# Nanobody variants against a DUF961 domain-containing protein

A tyrosine on one strand of the target, a DUF961 domain-containing protein from Eubacteriales, lay where all three CDR loops of a designed nanobody converged. Around it were hydrophobic side chains and loops carrying charged residues.

Target sequence: MLKLNQLIIDAPATVGDHFRFLGFKPAYEYANGQPTQKIKGYRCEVVMLDRGYSTLYVTVPQAPENLAFDSPVVVKDLVLKAYVISGKCRIVATASSIEALTVE

Starting nanobody: QWQLVESGGGLVQAGGSLRLSCTASGFTFSRHPLGWYRQTAGNEREWVAFIDSRYITTYADSVEGRFTISRDNAKNTVYLQMNSLKPEDTAVYYCAAVEFNRRTLSAQFYWGQGTPVTVSS

Folding the sequences together gives this model.
Amino acid sequence: MLKLNQLIIDAPATVGDHFRFLGFKPAYEYANGQPTQKIKGYRCEVVMLDRGYSTLYVTVPQAPENLAFDSPVVVKDLVLKAYVISGKCRIVATASSIEALTVE
Amino acid sequence: QWQLVESGGGLVQAGGSLRLSCTASGFTFSRHPLGWYRQTAGNEREWVAFIDSRYITTYADSVEGRFTISRDNAKNTVYLQMNSLKPEDTAVYYCAAVEFNRRTLSAQFYWGQGTPVTVSS
């Protein structure tokens, strides 16, 4: 049986490719339902301009330093996975980095 | 208190046009994104269009090329010009304003009461 998290999701087609950065926080590893002190990555909050200013939480391995609030950014190597947990759809997003969008 | 009041809805035949207005109060209108959503019975609200404080516009694929969003910051008003209307555009249309919160890293939406639009064939 094919499981939902085995689907390959086309990220640009799903969430667009125009984002604004709101900020980030450390994402901690969990053990026995409790967060530990070990950082597994950084959870970034971005706004999807192509999806009605909806929020997307993107986890990256390195803190995206020097990004301003409400600044345009590029989300590099964005991967989406979908889960159903307790009857609700949840999207998990990861990326290799979030970087400032430089205008030419 | 943030308030949004829509107007301009009504009954129109397919192929027709309608202009919605939304007047805002209680916040600095020029500093916030404004937009439109729509909702049919039994469904979630569907995004239609947004315009930000720099006049950058974005549209849902289903309305791009037919609908135009604009804003008049002097009148605290955002407009939706709807052309080439189709029966599937029938919905209650809601005005929205967005407030970004630096402390919580969140987007808060504020809604009007809605204005119904019916497109008949």

Every structure and every effect on binding described here was computed, not measured. Numbering runs sequentially along each chain, without an antibody scheme, and all substitutions are in the binder. The parent sequence means the best design at that point.

## 1. Leu105Asp

Relative to the starting sequence, Leu105Asp made the nanobody a poorer predicted binder. This CDR3 leucine had rested against target Gly23, Phe24 and Lys25, whereas the aspartate variant could not be placed reliably. Putting a charge where a hydrophobic side chain had been probably carried a desolvation cost.

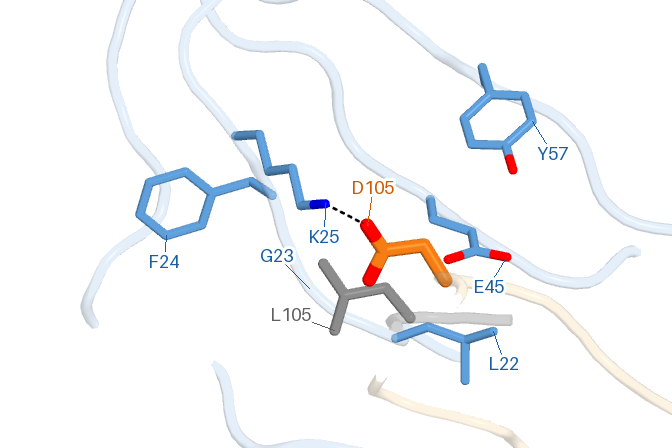
Leu105Asp, with the old side chain gray, the new one orange and target residues, including Gly23, Phe24 and Lys25, blue. The close-ups each come from a single predicted structure, whose polar contacts are dashed; the text counts only contacts that most of the models share.

## 2. Leu105Ile

With Leu105Ile included, the nanobody was expected to outbind the parent sequence by a wide margin. Isoleucine kept target Gly23 and Lys25, gave up Phe24 and reached Leu22 and Glu45. Because the two side chains are isomers, the gain probably came from shape, with isoleucine branching closer to the backbone. The substitution was carried forward.

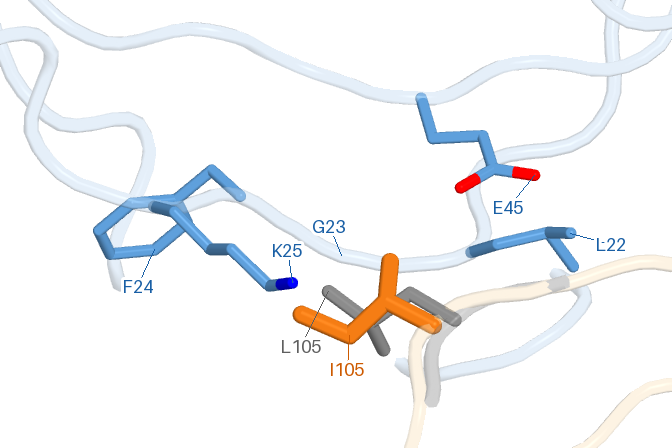
Leu105Ile beside target Leu22, Gly23, Phe24, Lys25 and Glu45.

## 3. Val98Leu

Val98Leu made predicted binding much weaker. The CDR3 valine had only grazed target Tyr53, and leucine pressed against it more fully. More contact was no advantage here, perhaps because the longer side chain crowded a tyrosine already surrounded by binder residues.

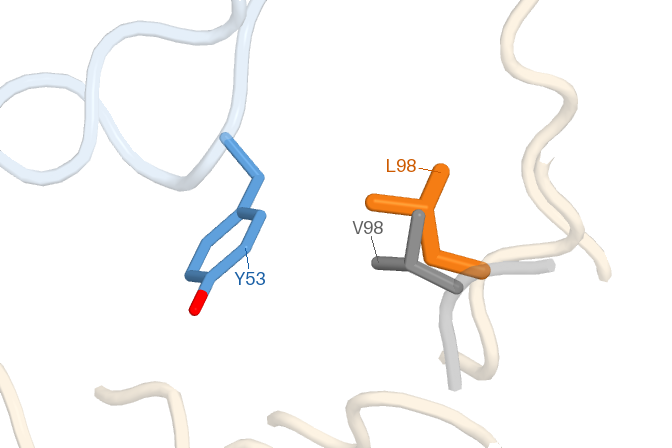
Val98Leu beside target Tyr53.

## 4. Arg102Tyr

Arg102Tyr appeared highly detrimental to modelled binding. The CDR3 arginine had lain against target Phe69, and with tyrosine no dependable arrangement of the complex emerged. A rigid ring may have been unable to fit where the flexible arginine did.

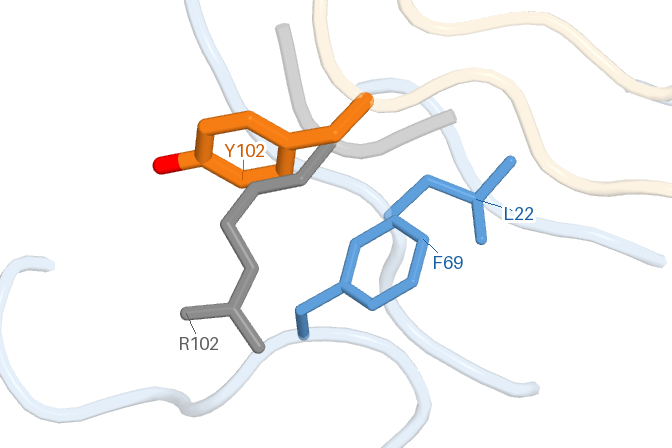
Arg102Tyr with target Leu22 and Phe69.

## 5. Ser106Val

The Ser106Val variant was predicted to bind far less avidly than the parent sequence. This CDR3 serine had lightly brushed target Leu22 and Glu45, while valine left the binding geometry uncertain. The loop may need a small or polar residue here.

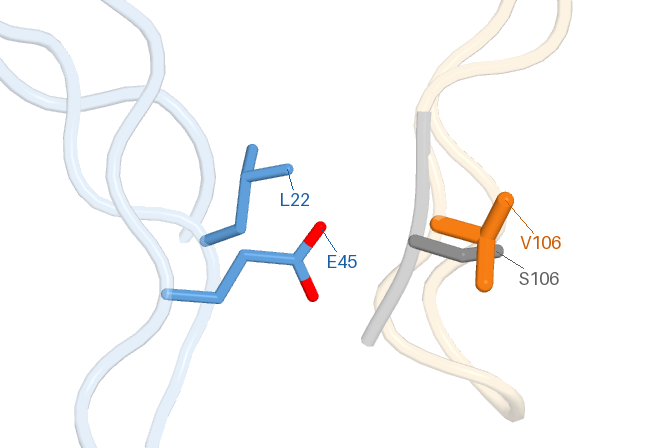
Ser106Val near target Leu22 and Glu45.

## 6. Arg102Val

Computed affinity following Arg102Val turned out much lower. Arginine's contact with target Phe69 gave way to a complex that could not be modelled with confidence. Together with the tyrosine result, this suggested that facing a phenylalanine was not reason enough to make the position more hydrophobic.

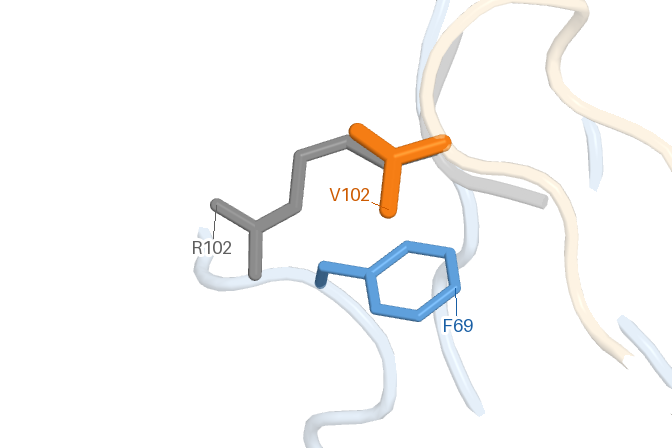
Arg102Val beside target Phe69.

## 7. Ala107Ser

Compared with the parent sequence, Ala107Ser gave a poorer predicted binder. The CDR3 alanine had been in marginal contact with target Leu22, Glu45, Val47 and Thr55, and serine skimmed only Glu45 and Thr55. The backbone of binder Ser106 gained a hydrogen bond to target Glu45, which apparently did not compensate for leaving the hydrophobic residues.

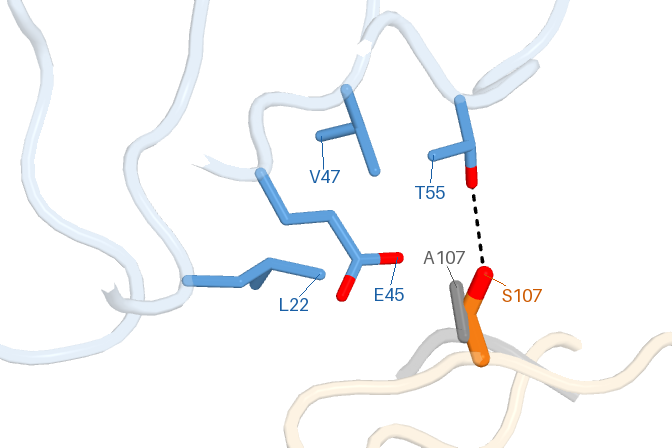
Ala107Ser with target Leu22, Glu45, Val47 and Thr55.

## 8. Ser106Leu

Carrying Ser106Leu, the nanobody was expected to fall far short of the parent sequence. Serine had sat at the edge of target Leu22 and Glu45, and leucine, like valine, yielded no trustworthy placement. Two differently branched side chains had fared alike, pointing to bulk or the lost hydroxyl as the likely problem.

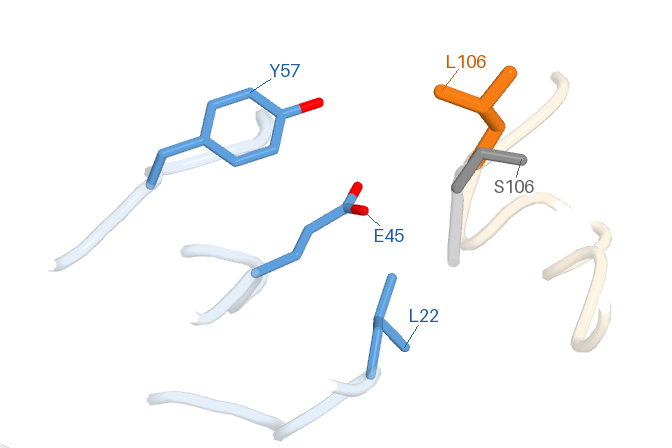
Ser106Leu near target Leu22, Glu45 and Tyr57.

## 9. Ala107Leu

Ala107Leu made predicted binding stronger. Where alanine had made only glancing contacts, leucine settled against target Val47 and Tyr53. Binder Phe100 also gained contact with target Arg20, and binder Ile105 with target Phe69.

In exchange, CDR2 lost the salt bridge from Asp52 to target Arg20, along with the packing and hydrogen bond between Thr58 and target Leu49. Better hydrophobic burial by CDR3 seemed to outweigh those losses. Leu107 joined Ile105 in the parent sequence.

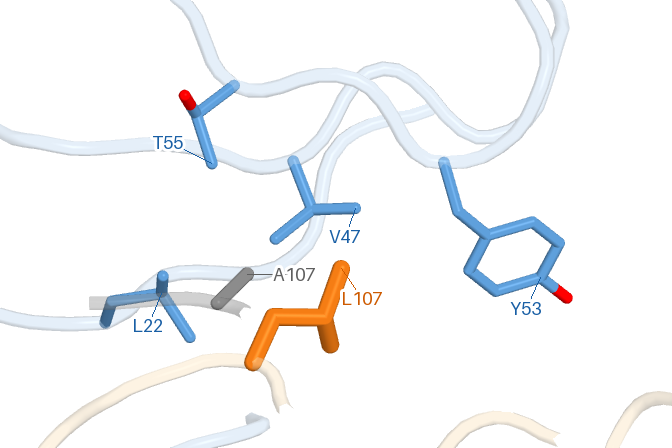
Ala107Leu with target Leu22, Val47, Tyr53 and Thr55.

## 10. Leu107Val

Leu107Val appeared strongly detrimental to computed binding. The shorter valine met target Thr55 instead of Val47 and Tyr53. Binder Phe100 lost target Arg20, and binder Ile105 shifted from target Phe69 to Leu22. The CDR2 salt bridge and hydrogen bond returned, which suggested that they were worth less than leucine's reach.

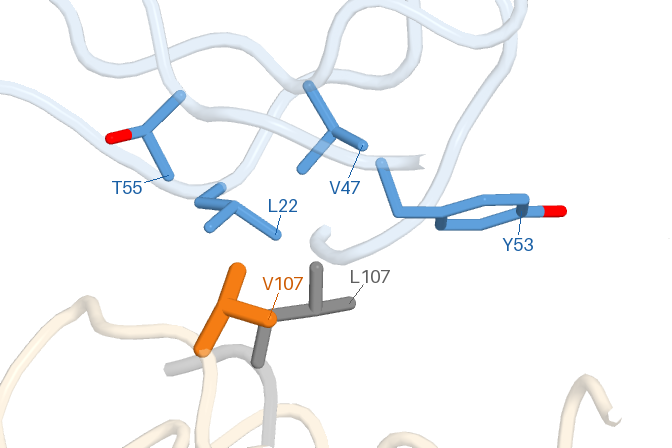
Leu107Val with target Leu22, Val47, Tyr53 and Thr55.

## 11. Pro33Tyr

The Pro33Tyr variant was expected to bind much less avidly than the parent sequence. The CDR1 proline had sat against target Tyr53, and its replacement left the complex poorly defined. A large ring may have clashed there, or the loop may have needed proline's rigidity.

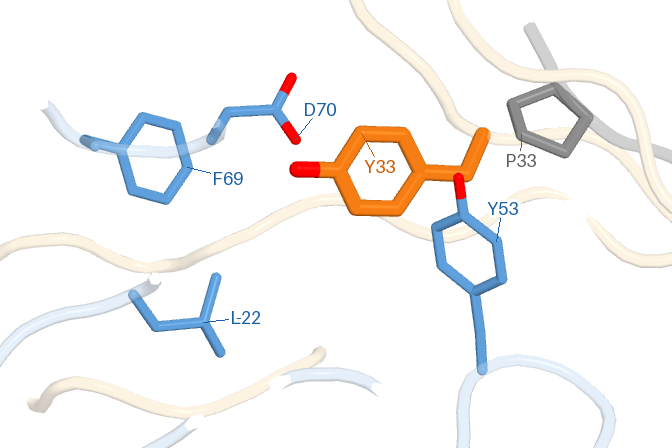
Pro33Tyr with target Leu22, Tyr53, Phe69 and Asp70.

## 12. Asp52Tyr

Predicted affinity after Asp52Tyr came out far lower. In this parent sequence, the CDR2 aspartate only just reached target Tyr53, yet the tyrosine variant had no reliable binding geometry. The salt bridge was already gone, so crowding or a disturbed loop was a more plausible cause.

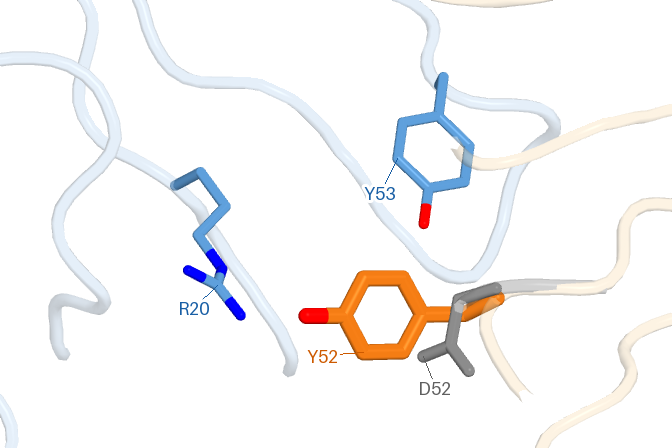
Asp52Tyr, with the variant laid onto the earlier design's pose, near target Arg20 and Tyr53.

## 13. Asn101Phe

Relative to the parent sequence, Asn101Phe produced a poorer modelled binder. The CDR3 asparagine had grazed target Phe69, while phenylalanine found no consistent partner. Binder Phe100 lost target Arg20 and Val47, and binder Ile105 traded target Phe69 for Leu22, although the CDR2 salt bridge and hydrogen bond reappeared. The harm was probably indirect, through a shift in CDR3.

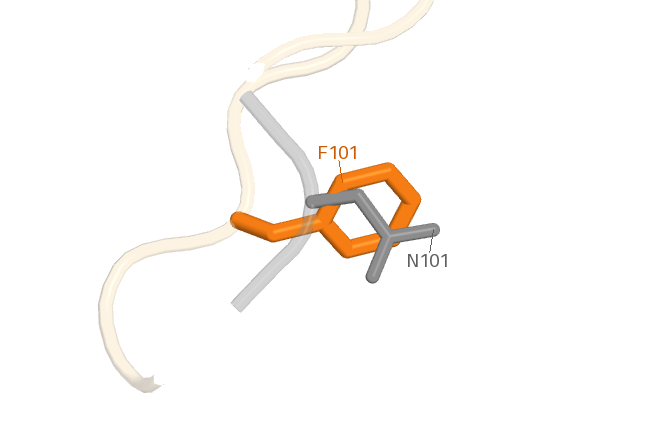
Asn101Phe, with the old binder laid onto the new pose and no target residue close enough to draw.

## 14. Arg102Ser

With Arg102Ser included, the nanobody was predicted to track the parent sequence closely. Serine lay against target Phe69, as arginine had, so neither length nor charge seemed essential. The position may tolerate small or flexible polar residues better than tyrosine or valine, though those were tried in an earlier parent sequence. Arginine was retained.

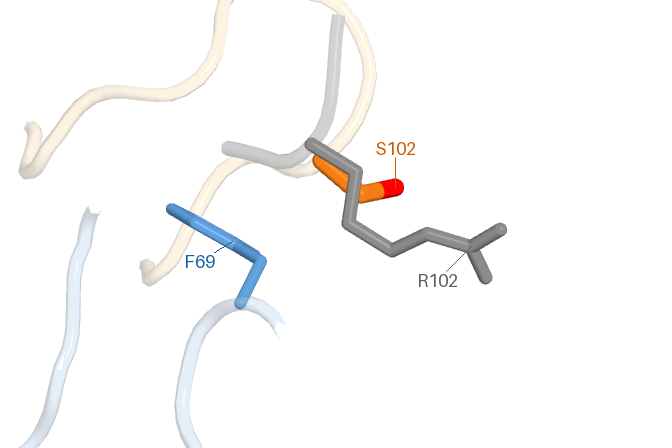
Arg102Ser beside target Phe69.

## 15. Ile56Arg

Ile56Arg made computed binding stronger. Neither residue at this CDR2 position touched the target consistently, so the contacts did not explain the gain. Arginine generally suits a solvent-exposed site better than isoleucine, but that remained a conjecture here. The substitution was carried forward.

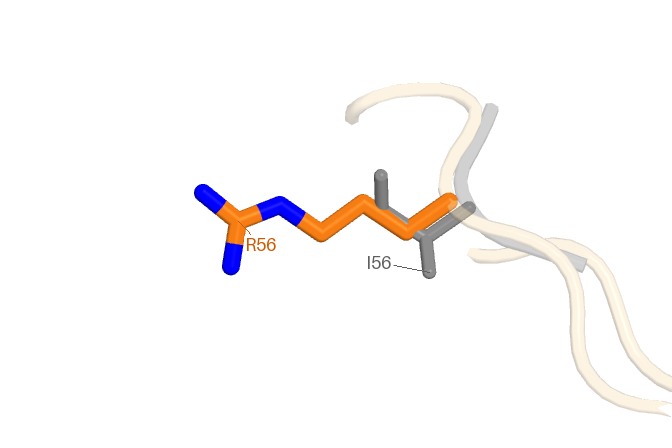
Ile56Arg, with no target residue near enough to draw.

## 16. Phe100Trp

Phe100Trp appeared severely detrimental to predicted binding. The CDR3 phenylalanine had nestled among target Arg20, Leu22, Val47, Tyr53, Phe69 and Asp70, and tryptophan kept all but Phe69. Binder Thr58 gained contact with target Asp50, but binder Val98 and Phe109 lost their packing against target Tyr53. The larger ring probably wedged its neighbours away.

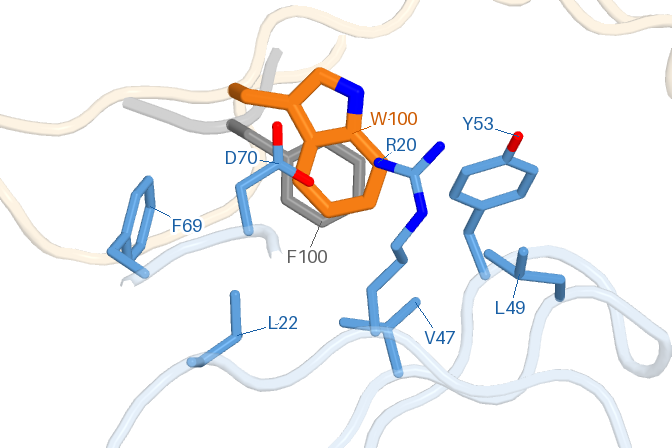
Phe100Trp among target Arg20, Leu22, Val47, Tyr53, Phe69 and Asp70.

## 17. Phe100Tyr

The Phe100Tyr variant was predicted to bind far less avidly than the parent sequence. Tyrosine formed a hydrogen bond to target Asp70 but lost Arg20 and Val47. Binder Val98 loosened from target Tyr53, and binder Ile105 moved from target Phe69 to Leu22. Accommodating the hydroxyl may have pulled the ring out of its hydrophobic seat.

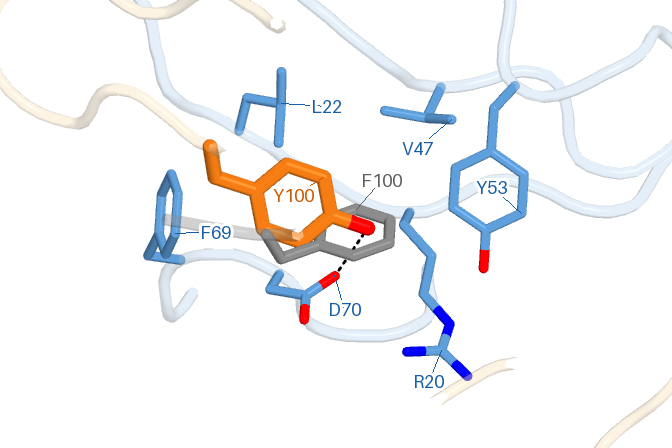
Phe100Tyr among target Arg20, Leu22, Val47, Tyr53, Phe69 and Asp70.

## What this target wants from a binder

The best design was Ile56Arg/Leu105Ile/Ala107Leu, which had a confidently modelled interface and was predicted to bind far better than the start.

Final sequence: QWQLVESGGGLVQAGGSLRLSCTASGFTFSRHPLGWYRQTAGNEREWVAFIDSRYRTTYADSVEGRFTISRDNAKNTVYLQMNSLKPEDTAVYYCAAVEFNRRTISLQFYWGQGTPVTVSS

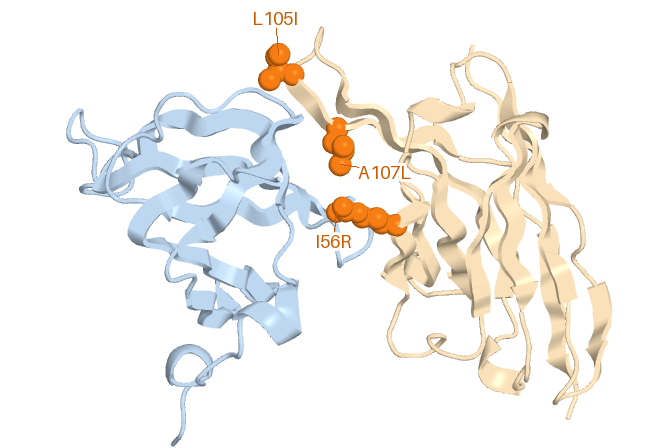
The final complex, with the target pale blue, the binder pale orange and the side chains that differ from the start as orange spheres.

The predictions favored a hydrophobic enclosure of target Tyr53, built from binder Pro33, Phe50, Val98, Phe100, Leu107 and Phe109. The binder's framework contributed alongside it, with Trp47 lying against target Asp50, Arg51 and Gly52, and Tyr37 hydrogen bonding to the backbone of that glycine.

In CDR3, they favored precise shapes: phenylalanine at 100, isoleucine at 105, and leucine at 107, long enough to reach target Val47 and Tyr53. Binder Arg102 ended with a hydrogen bond to the backbone of target Phe69 and a salt bridge to target Asp70, although serine had done about as well there. Away from direct contact, arginine was preferred to isoleucine at binder position 56.

The predictions disfavored added bulk at binder positions 33, 52, 98, 100, 101 and 106, tyrosine or valine at 102, aspartate at 105, and shorter residues at 107. Overall, they favored preserving CDR3's hydrophobic fit, even at the cost of a salt bridge or hydrogen bond.